User: This site on a DUF7479 domain-containing protein from Thermodesulfobacteriota sets a greasy, methionine-rich surface beside an exposed strand edge, with charges around the rim. How can a minibinder suit all three?

Target: MDHENSTPLEMEPDVRNLLEQRGIRVEDVRRTLSVTDKEHLFHTNKATGHRLAYVISPKVTYWVEYALEEGYYRIFNAYSHRMKILEGFNLPSKKEPQETDWFCARCLVPLALATVKLAYLDETFAVDLPSCPTCQRVLISEENAVVKMAMAERMLEDK

Starting binder: MRRRYRRYFRRRRRLSRRFRRFIREYLAERGGVDVSEEEVYRLFLELFFNNEEFMRMIERFLRQ

Computed backbone of the complex, before any changes:
């Protein structure tokens, strides 16, 4: 087992273009899946069957939406954000539960709202996000990352 | 990506006086106390991600 990226990736042209636009390389996708898929560190959507995995790195967190097919990963989407998830600090949310199609594949339970700590530019703040109530892995939606976090990052970060 | 390693610590942007005033006025209308400049960033982030009405108000503010 000399190669972590032995499983092929397949992407439709529009997905490849989207990742290029977002500055997400194939290597980023492969690295994310290499440390998450076999450990079941992903969420599964009961409506689509798609898996959603993430990996936190010092500067960027990558999210990959995919399916494991016979002998390869089919990639449907990827996105990223610079705000860092602070793991291990989740608290029960005070907000009303919301229905979700997302389940934690490792713990086999639906995600539930939790108050999650995020860090950005020396500030720690709290956001209510879907999370596994057992292992605390978080779900940050594409809209949150690409629209909301991107907007806040542009407003707060000096280029 | 490697060109950015010399900038591992990102500097936060100084928010405009107009924007800071908007945040403070929003909080004051809702019974908030005086907010230090250091707290404005954290409160902005918490409101922006947890309150859709606030997010829409910020979007409207930025269009002006």
């Amino acid at each position: 087992m000399d190669h972590e990226n032995s499983t092929p990736l397949e992407m439709e042209p529009d997905v490849r273009n989207l990742l290029e636009q977002r500055g997400i390389r194939v290597e980023d996708v492969r690295r994310t899946l290499s440390v998450t898929d076999k450990e079941h560190l992903f969420h599964t959507n009961k409506a689509t069957g798609h898996r959603l995995a993430y990996v936190i790195s010092p500067k960027v967190t990558y999210w990959v939406e995919y399916a494991l097919e016979e002998g390869y990963y089919r990639i449907f989407n990827a996105y990223s954000h610079r705000m860092k998830i602070l793991e291990g600090f989740n608290l029960p949310s005070k907000k009303e539960p919301q229905e979700t199609d997302w389940f934690c594949a490792r713990c086999l339970v639906p995600l539930a709202l939790a108050t999650v700590k995020l860090a950005y530019l020396d500030e720690t703040f709290a956001v209510d996000l879907p999370s596994c109530p057992t292992c605390q892995r978080v779900l940050i939606s594409e809209e949150n990352a690409v629209v909301k976090m991107a907007m806040a990052e542009r407003m707060l970060e000096d280029k | 990506m490697r060109r950015r390693y010399r900038r591992y610590f990102r500097r936060r942007r100084r928010l405009s006086r107009r924007f800071r005033r908007f945040i403070r006025e929003y909080l004051a209308e809702r019974g908030g106390v005086d907010v230090s400049e250091e707290e404005v960033y954290r409160l902005f982030l918490e409101l922006f991600f947890n309150n859709e009405e606030f997010m829409r108000m910020i979007e409207r503010f930025l269009r002006q």

Model: It has to cover nonpolar side chains while leaving polar groups with partners or water. All structures and binding effects here are computed, not measured. The binder has 64 residues, so higher numbers always belong to the target. Each trial is compared with the parent, the best design so far.

User: Is M1W+F48Y a worse binder than the parent?

Model: No, it is predicted to bind about the same, so the parent stays. Binder Tyr48 lies against target Lys148, Met151 and Ala152 as Phe48 does, suggesting room for the hydroxyl. Position 1 makes no lasting contact either way.

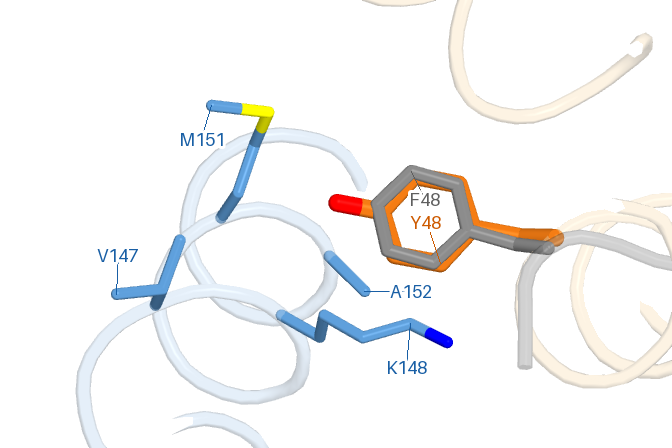
F48Y beside target Lys148, Met151 and Ala152, with the old side chain gray, the new one orange and target residues blue. In every panel, a dashed line is a polar contact in that particular model; the text counts only contacts that most of the models share.

User: Should R11N bind worse than the parent?

Model: Yes, it is expected to bind worse. The binder loop loses its backbone hydrogen bond from Arg11 to target Asp158. Asparagine has the same backbone groups, so the change may alter the loop's shape.

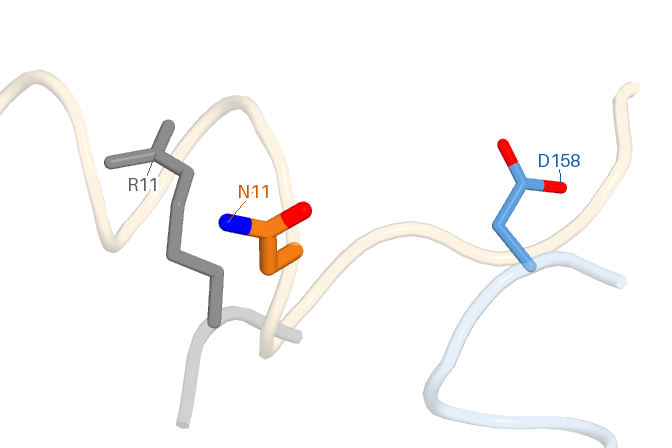
R11N beside target Asp158.

User: Summarise the binding consequence of R4Q+L45F.

Model: Reduced predicted binding. Binder Arg4 has no stable contact, while Leu45 nestles against target Phe125 and Leu156. A rigid ring might crowd that spot, but the variant cannot be placed reliably, and neither change is isolated.

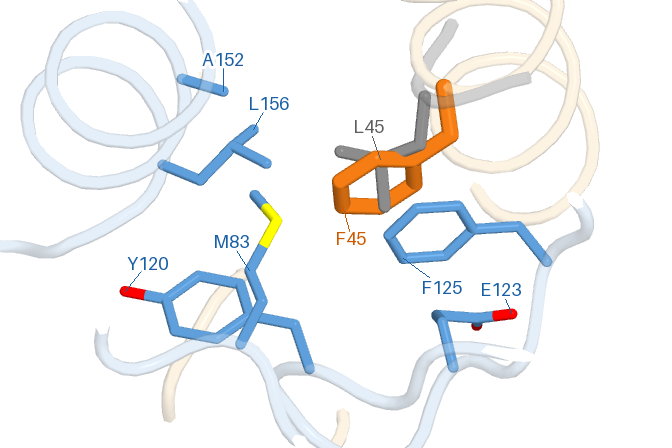
L45F among target Met83, Tyr120, Phe125 and Leu156.

User: Would Y5L bind less well?

Model: Yes, less well in the prediction. Neither side chain steadily touches the target, but binder Tyr8 leaves target Lys59 and binder Arg10 stops packing against Glu157. The effect may be indirect, through the first helix.

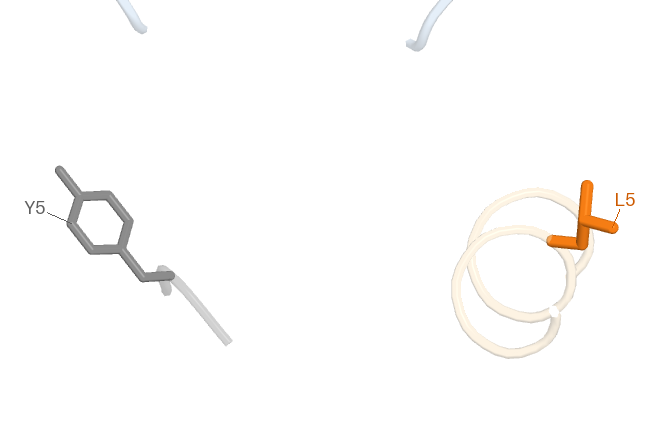
Y5L, with the old binder laid onto the new pose and no target residue near enough to draw.

User: Does M55F bind more tightly?

Model: Yes, it is modelled as tighter and becomes the parent. Binder Met55 touches target Lys148, whereas Phe55 also reaches Met151, so the broad ring probably covers this nonpolar patch better. Binder Glu52 gains a salt bridge to Lys148 too, though it nears the like-charged Glu143.

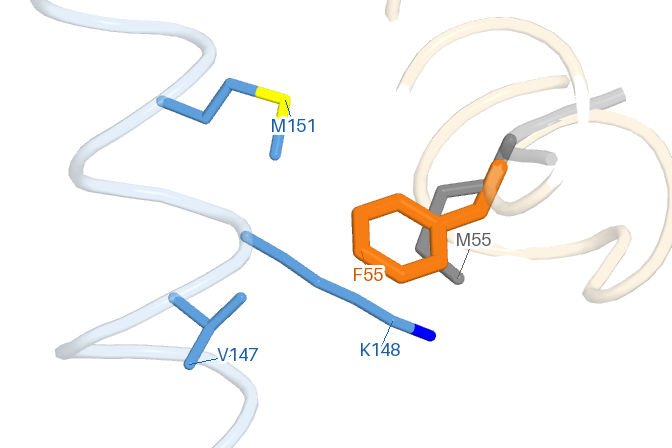
M55F beside target Val147, Lys148 and Met151.

User: Should E59A go into affinity maturation?

Model: It is optional: predicted binding is about the same, and the parent stays. Binder Glu59 only grazes target Met151, while Ala59 settles against it, so the carboxylate seems dispensable.

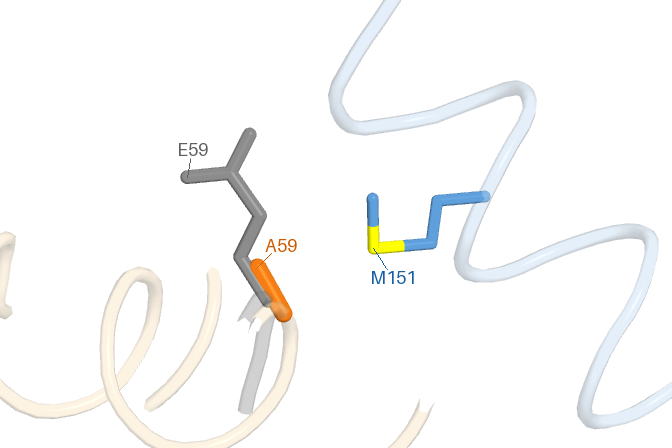
E59A beside target Met151.

User: Is the binder worse after R12H+F48M+F49L?

Model: No, computed binding is similar, and the parent stays. Binder His12 lacks Arg12's salt bridge to target Glu123. Met48 and Leu49 keep part of the hydrophobic contact their rings make, while Phe44 gains Ala152 and Phe55 gains Val147. Gains and losses may cancel.

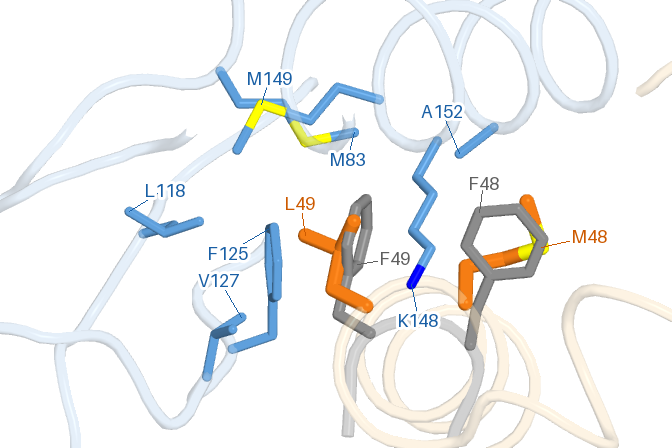
F49L and F48M among target Phe125, Val127, Lys148, Met149 and Ala152.

User: In deciding what to keep, should I expect Y8H+E52D+L62F to bind worse?

Model: No, it is predicted to roughly match the parent, which stays. The shorter binder Asp52 still pairs with target Lys148. Phe62 keeps Leu62's contact with Met155 but loses Met151, and position 8 has no steady partner before or after.

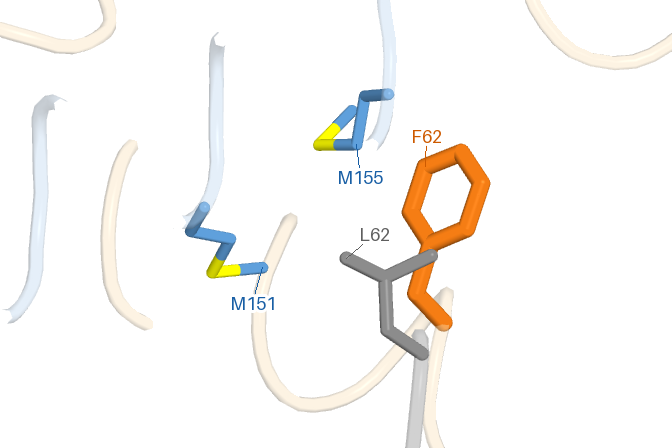
L62F beside target Met151 and Met155.

User: What does F49L+I58V do to binding?

Model: It enhances predicted binding, and both changes carry forward. Binder Leu49 gives up target Ala152 but keeps Met83, Phe125, Val127, Lys148 and Met149. Val58 still meets Met155, and Glu59 now rests on Met151. Smaller hydrophobes may let the helices settle, though neither change can take the credit alone.

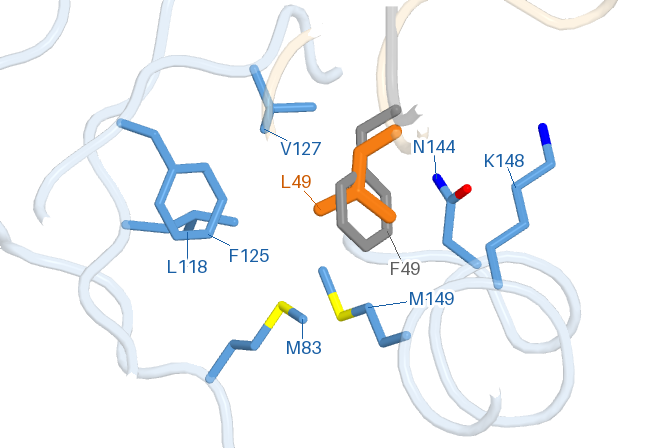
F49L among target Met83, Phe125, Val127, Lys148 and Met149.

User: Would R11N+E46F+F55M bind less well?

Model: Yes, far less well by prediction, with no dependable bound arrangement. In the parent, binder Glu46 lies on target Phe125 and hydrogen-bonds to the Ala126 backbone, a bond a phenyl ring cannot make. The trial also repeats the unfavorable R11N and undoes M55F, so all three may contribute.

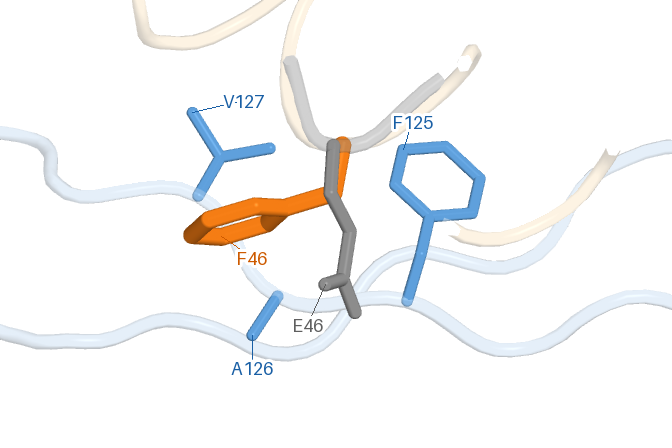
E46F near target Phe125, Ala126 and Val127, with the variant laid onto the earlier design's pose.

User: Does R11H+R13V+R42Y+N50F bind more tightly?

Model: No, it is computed to bind far less tightly, and its placement is uncertain. In the parent, binder Asn50 hydrogen-bonds to the target strand at Ala126 and Asp128, Arg11 and Arg13 bond to backbone at the target's tail, and Arg42 only brushes the strand. Phenylalanine could leave the strand edge unpartnered, but the changes cannot be separated.

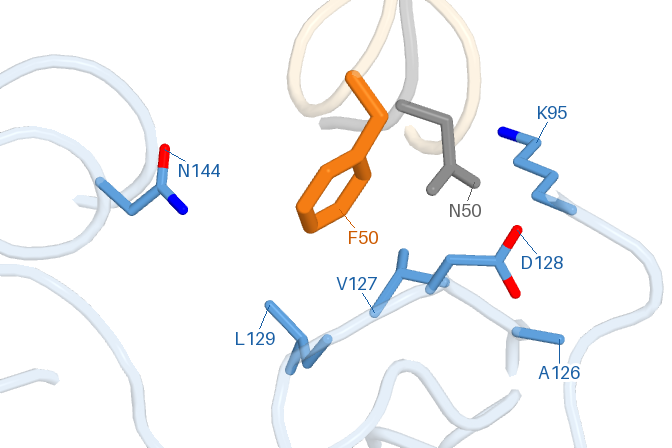
N50F beside target Lys95, Ala126, Val127 and Asp128.

User: Does Y41V+N51D belong in affinity maturation?

Model: It is optional, since modelled binding hardly moves, and the parent stays. Binder Val41 touches target Glu123 and Leu156 as Tyr41 does, suggesting the ring is unnecessary. Position 51 has no lasting contact in either form.

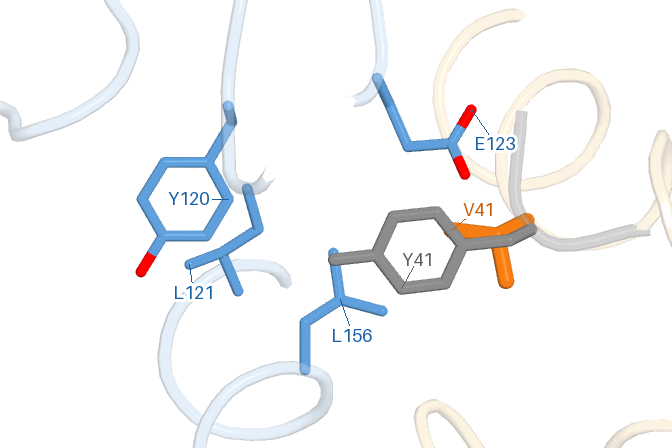
Y41V near target Tyr120, Leu121, Glu123 and Leu156.

User: Is Y41V+F48M+F61E a worse binder?

Model: No, it is predicted to bind better and becomes the parent. Binder Val41 and Met48 keep their predecessors' partners, while Glu61 reaches target Met155, which Phe61 does not. The pose shifts: Arg11 loses its bond to Asp158, Ser16 bonds to the backbone of Met155 and Leu156, and Arg18 meets Met155. The gain may come from this reseating as a whole.

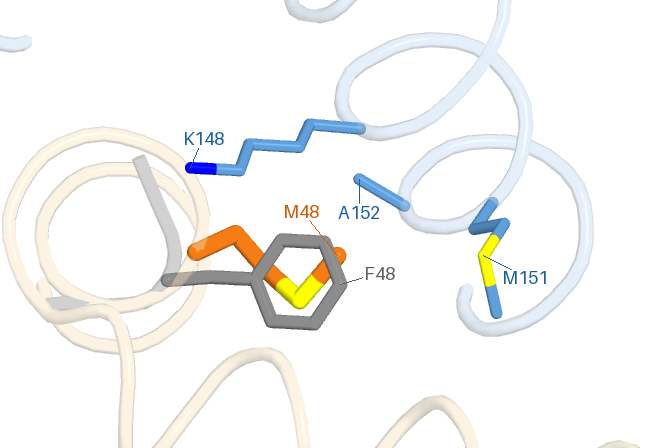
F48M beside target Lys148, Met151 and Ala152.

User: Should L27A+E38A bind worse than this parent?

Model: Yes, weaker binding is expected. Binder position 27 has no steady target contact, and position 38 skims Glu123 before and after. Glu61 loses Met155, but the contacts at the changed positions do not explain the result.

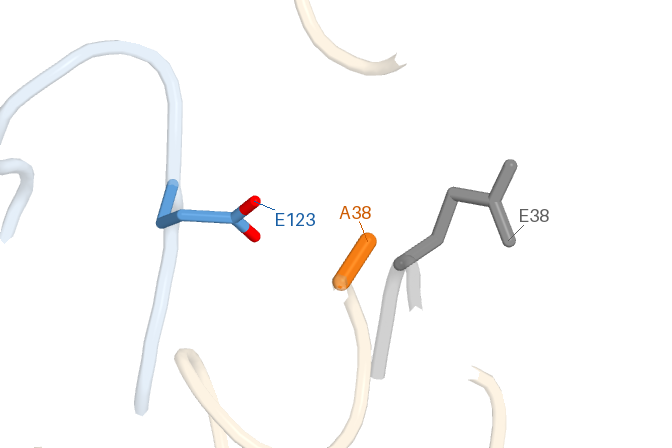
E38A, from L27A+E38A, near target Glu123.

User: Summarise the effect of E38A alone.

Model: Reduced binding in the prediction. The faint contact with target Glu123 persists, yet binder Ser16 loses its bonds to Met155 and Leu156, and Glu61 again leaves Met155. This suggests an indirect effect on how the binder sits.

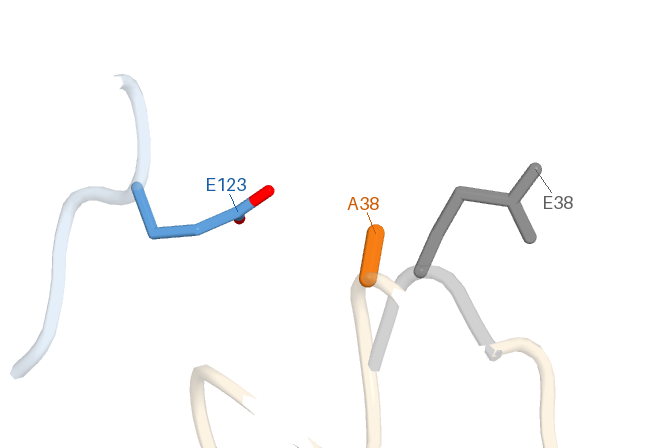
E38A near target Glu123.

User: Would Y26L+E52D bind less well?

Model: Yes, it is modelled as weaker. Binder Asp52 retains the salt bridge to target Lys148, and position 26 has no stable contact either way. Elsewhere, Val58 loses Met155 and Glu38 approaches the like-charged Glu123. E52D also appears in an earlier neutral combination, so the cause is unclear.

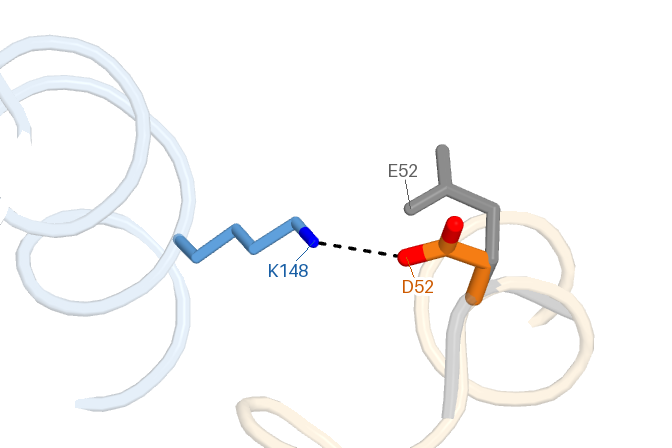
E52D beside target Lys148.

User: Does L15M+L45M+E61D bind more tightly?

Model: No, predicted binding is far weaker. Binder Met45 adds target Met83 and Ala152 to Leu45's contacts, but Leu49 loses Phe125. The shorter Asp61 no longer reaches Met155, and position 15 remains marginal. Touching more residues need not mean a better fit, although no single change can be blamed.

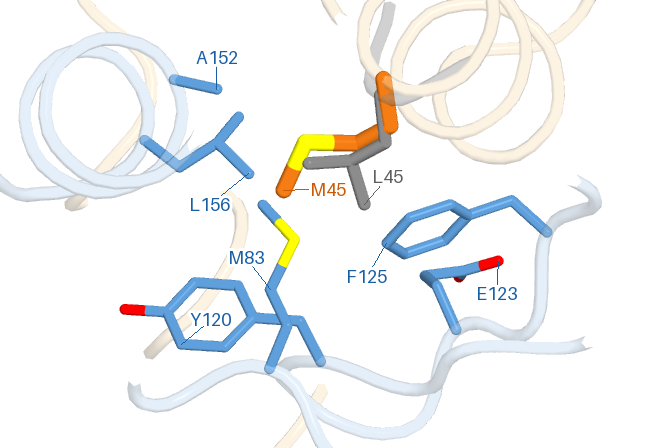
L45M among target Met83, Tyr120, Phe125, Ala152 and Leu156.

User: Should F9L+V35T+E38A+V40L go into affinity maturation?

Model: Yes, it boosts predicted binding and becomes the parent. Binder positions 9, 35 and 40 have no steady target contact before or after, position 38 still grazes Glu123, and Leu45 gains Met83. Since E38A alone is unfavorable, its companions apparently outweigh or alter its effect, perhaps through packing within the binder.

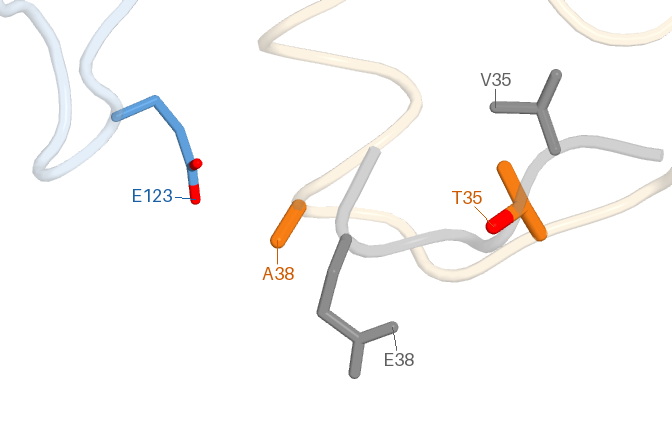
E38A and V35T, shown with target Glu123.

User: Which design is best overall?

Model: This latest parent, which is predicted to bind far better than the start and has a confidently modelled interface. It carries F9L+V35T+E38A+V40L+Y41V+F48M+F49L+M55F+I58V+F61E.

Final binder: MRRRYRRYLRRRRRLSRRFRRFIREYLAERGGVDTSEAELVRLFLELMLNNEEFFRMVERELRQ

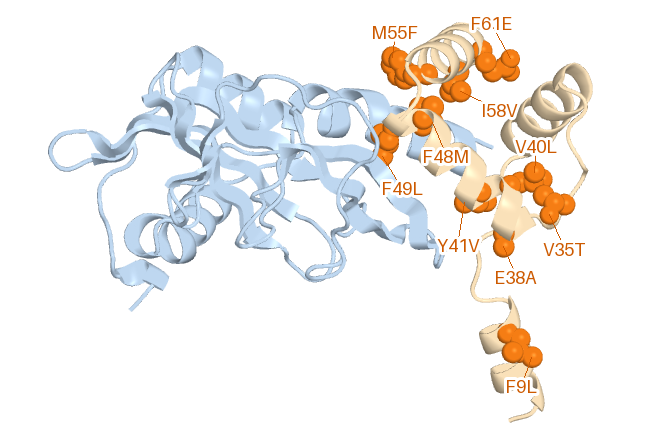
The whole final complex, with the target pale blue, the binder pale orange and side chains that differ from the start as orange spheres.

User: What does this target want from a binder?

Model: The predictions favor a fitted hydrophobic center. Binder Leu45 and Leu49 cover the patch around target Phe125, while Phe44, Met48 and Phe55 follow the target helix from Val147 to Leu156. Phe19, Phe22, Val58 and Leu62 gather around Met155. An aromatic ring at 55 is the only gain isolated to one change, whereas positions 41, 48 and 49 can do without theirs.

Around that center, the favored design offers polar partners: binder Glu46 and Asn50 for the strand backbone, Ser16 for the tail backbone, and an acid at 52 for target Lys148.

The predictions argue against phenylalanine at 46 or 50, replacing Leu45, and shortening Glu61, though each warning comes from combined changes. They also call for care at positions with little direct contact, since Y5L and E38A each weaken predicted binding alone, yet Ala38 is part of the best combination.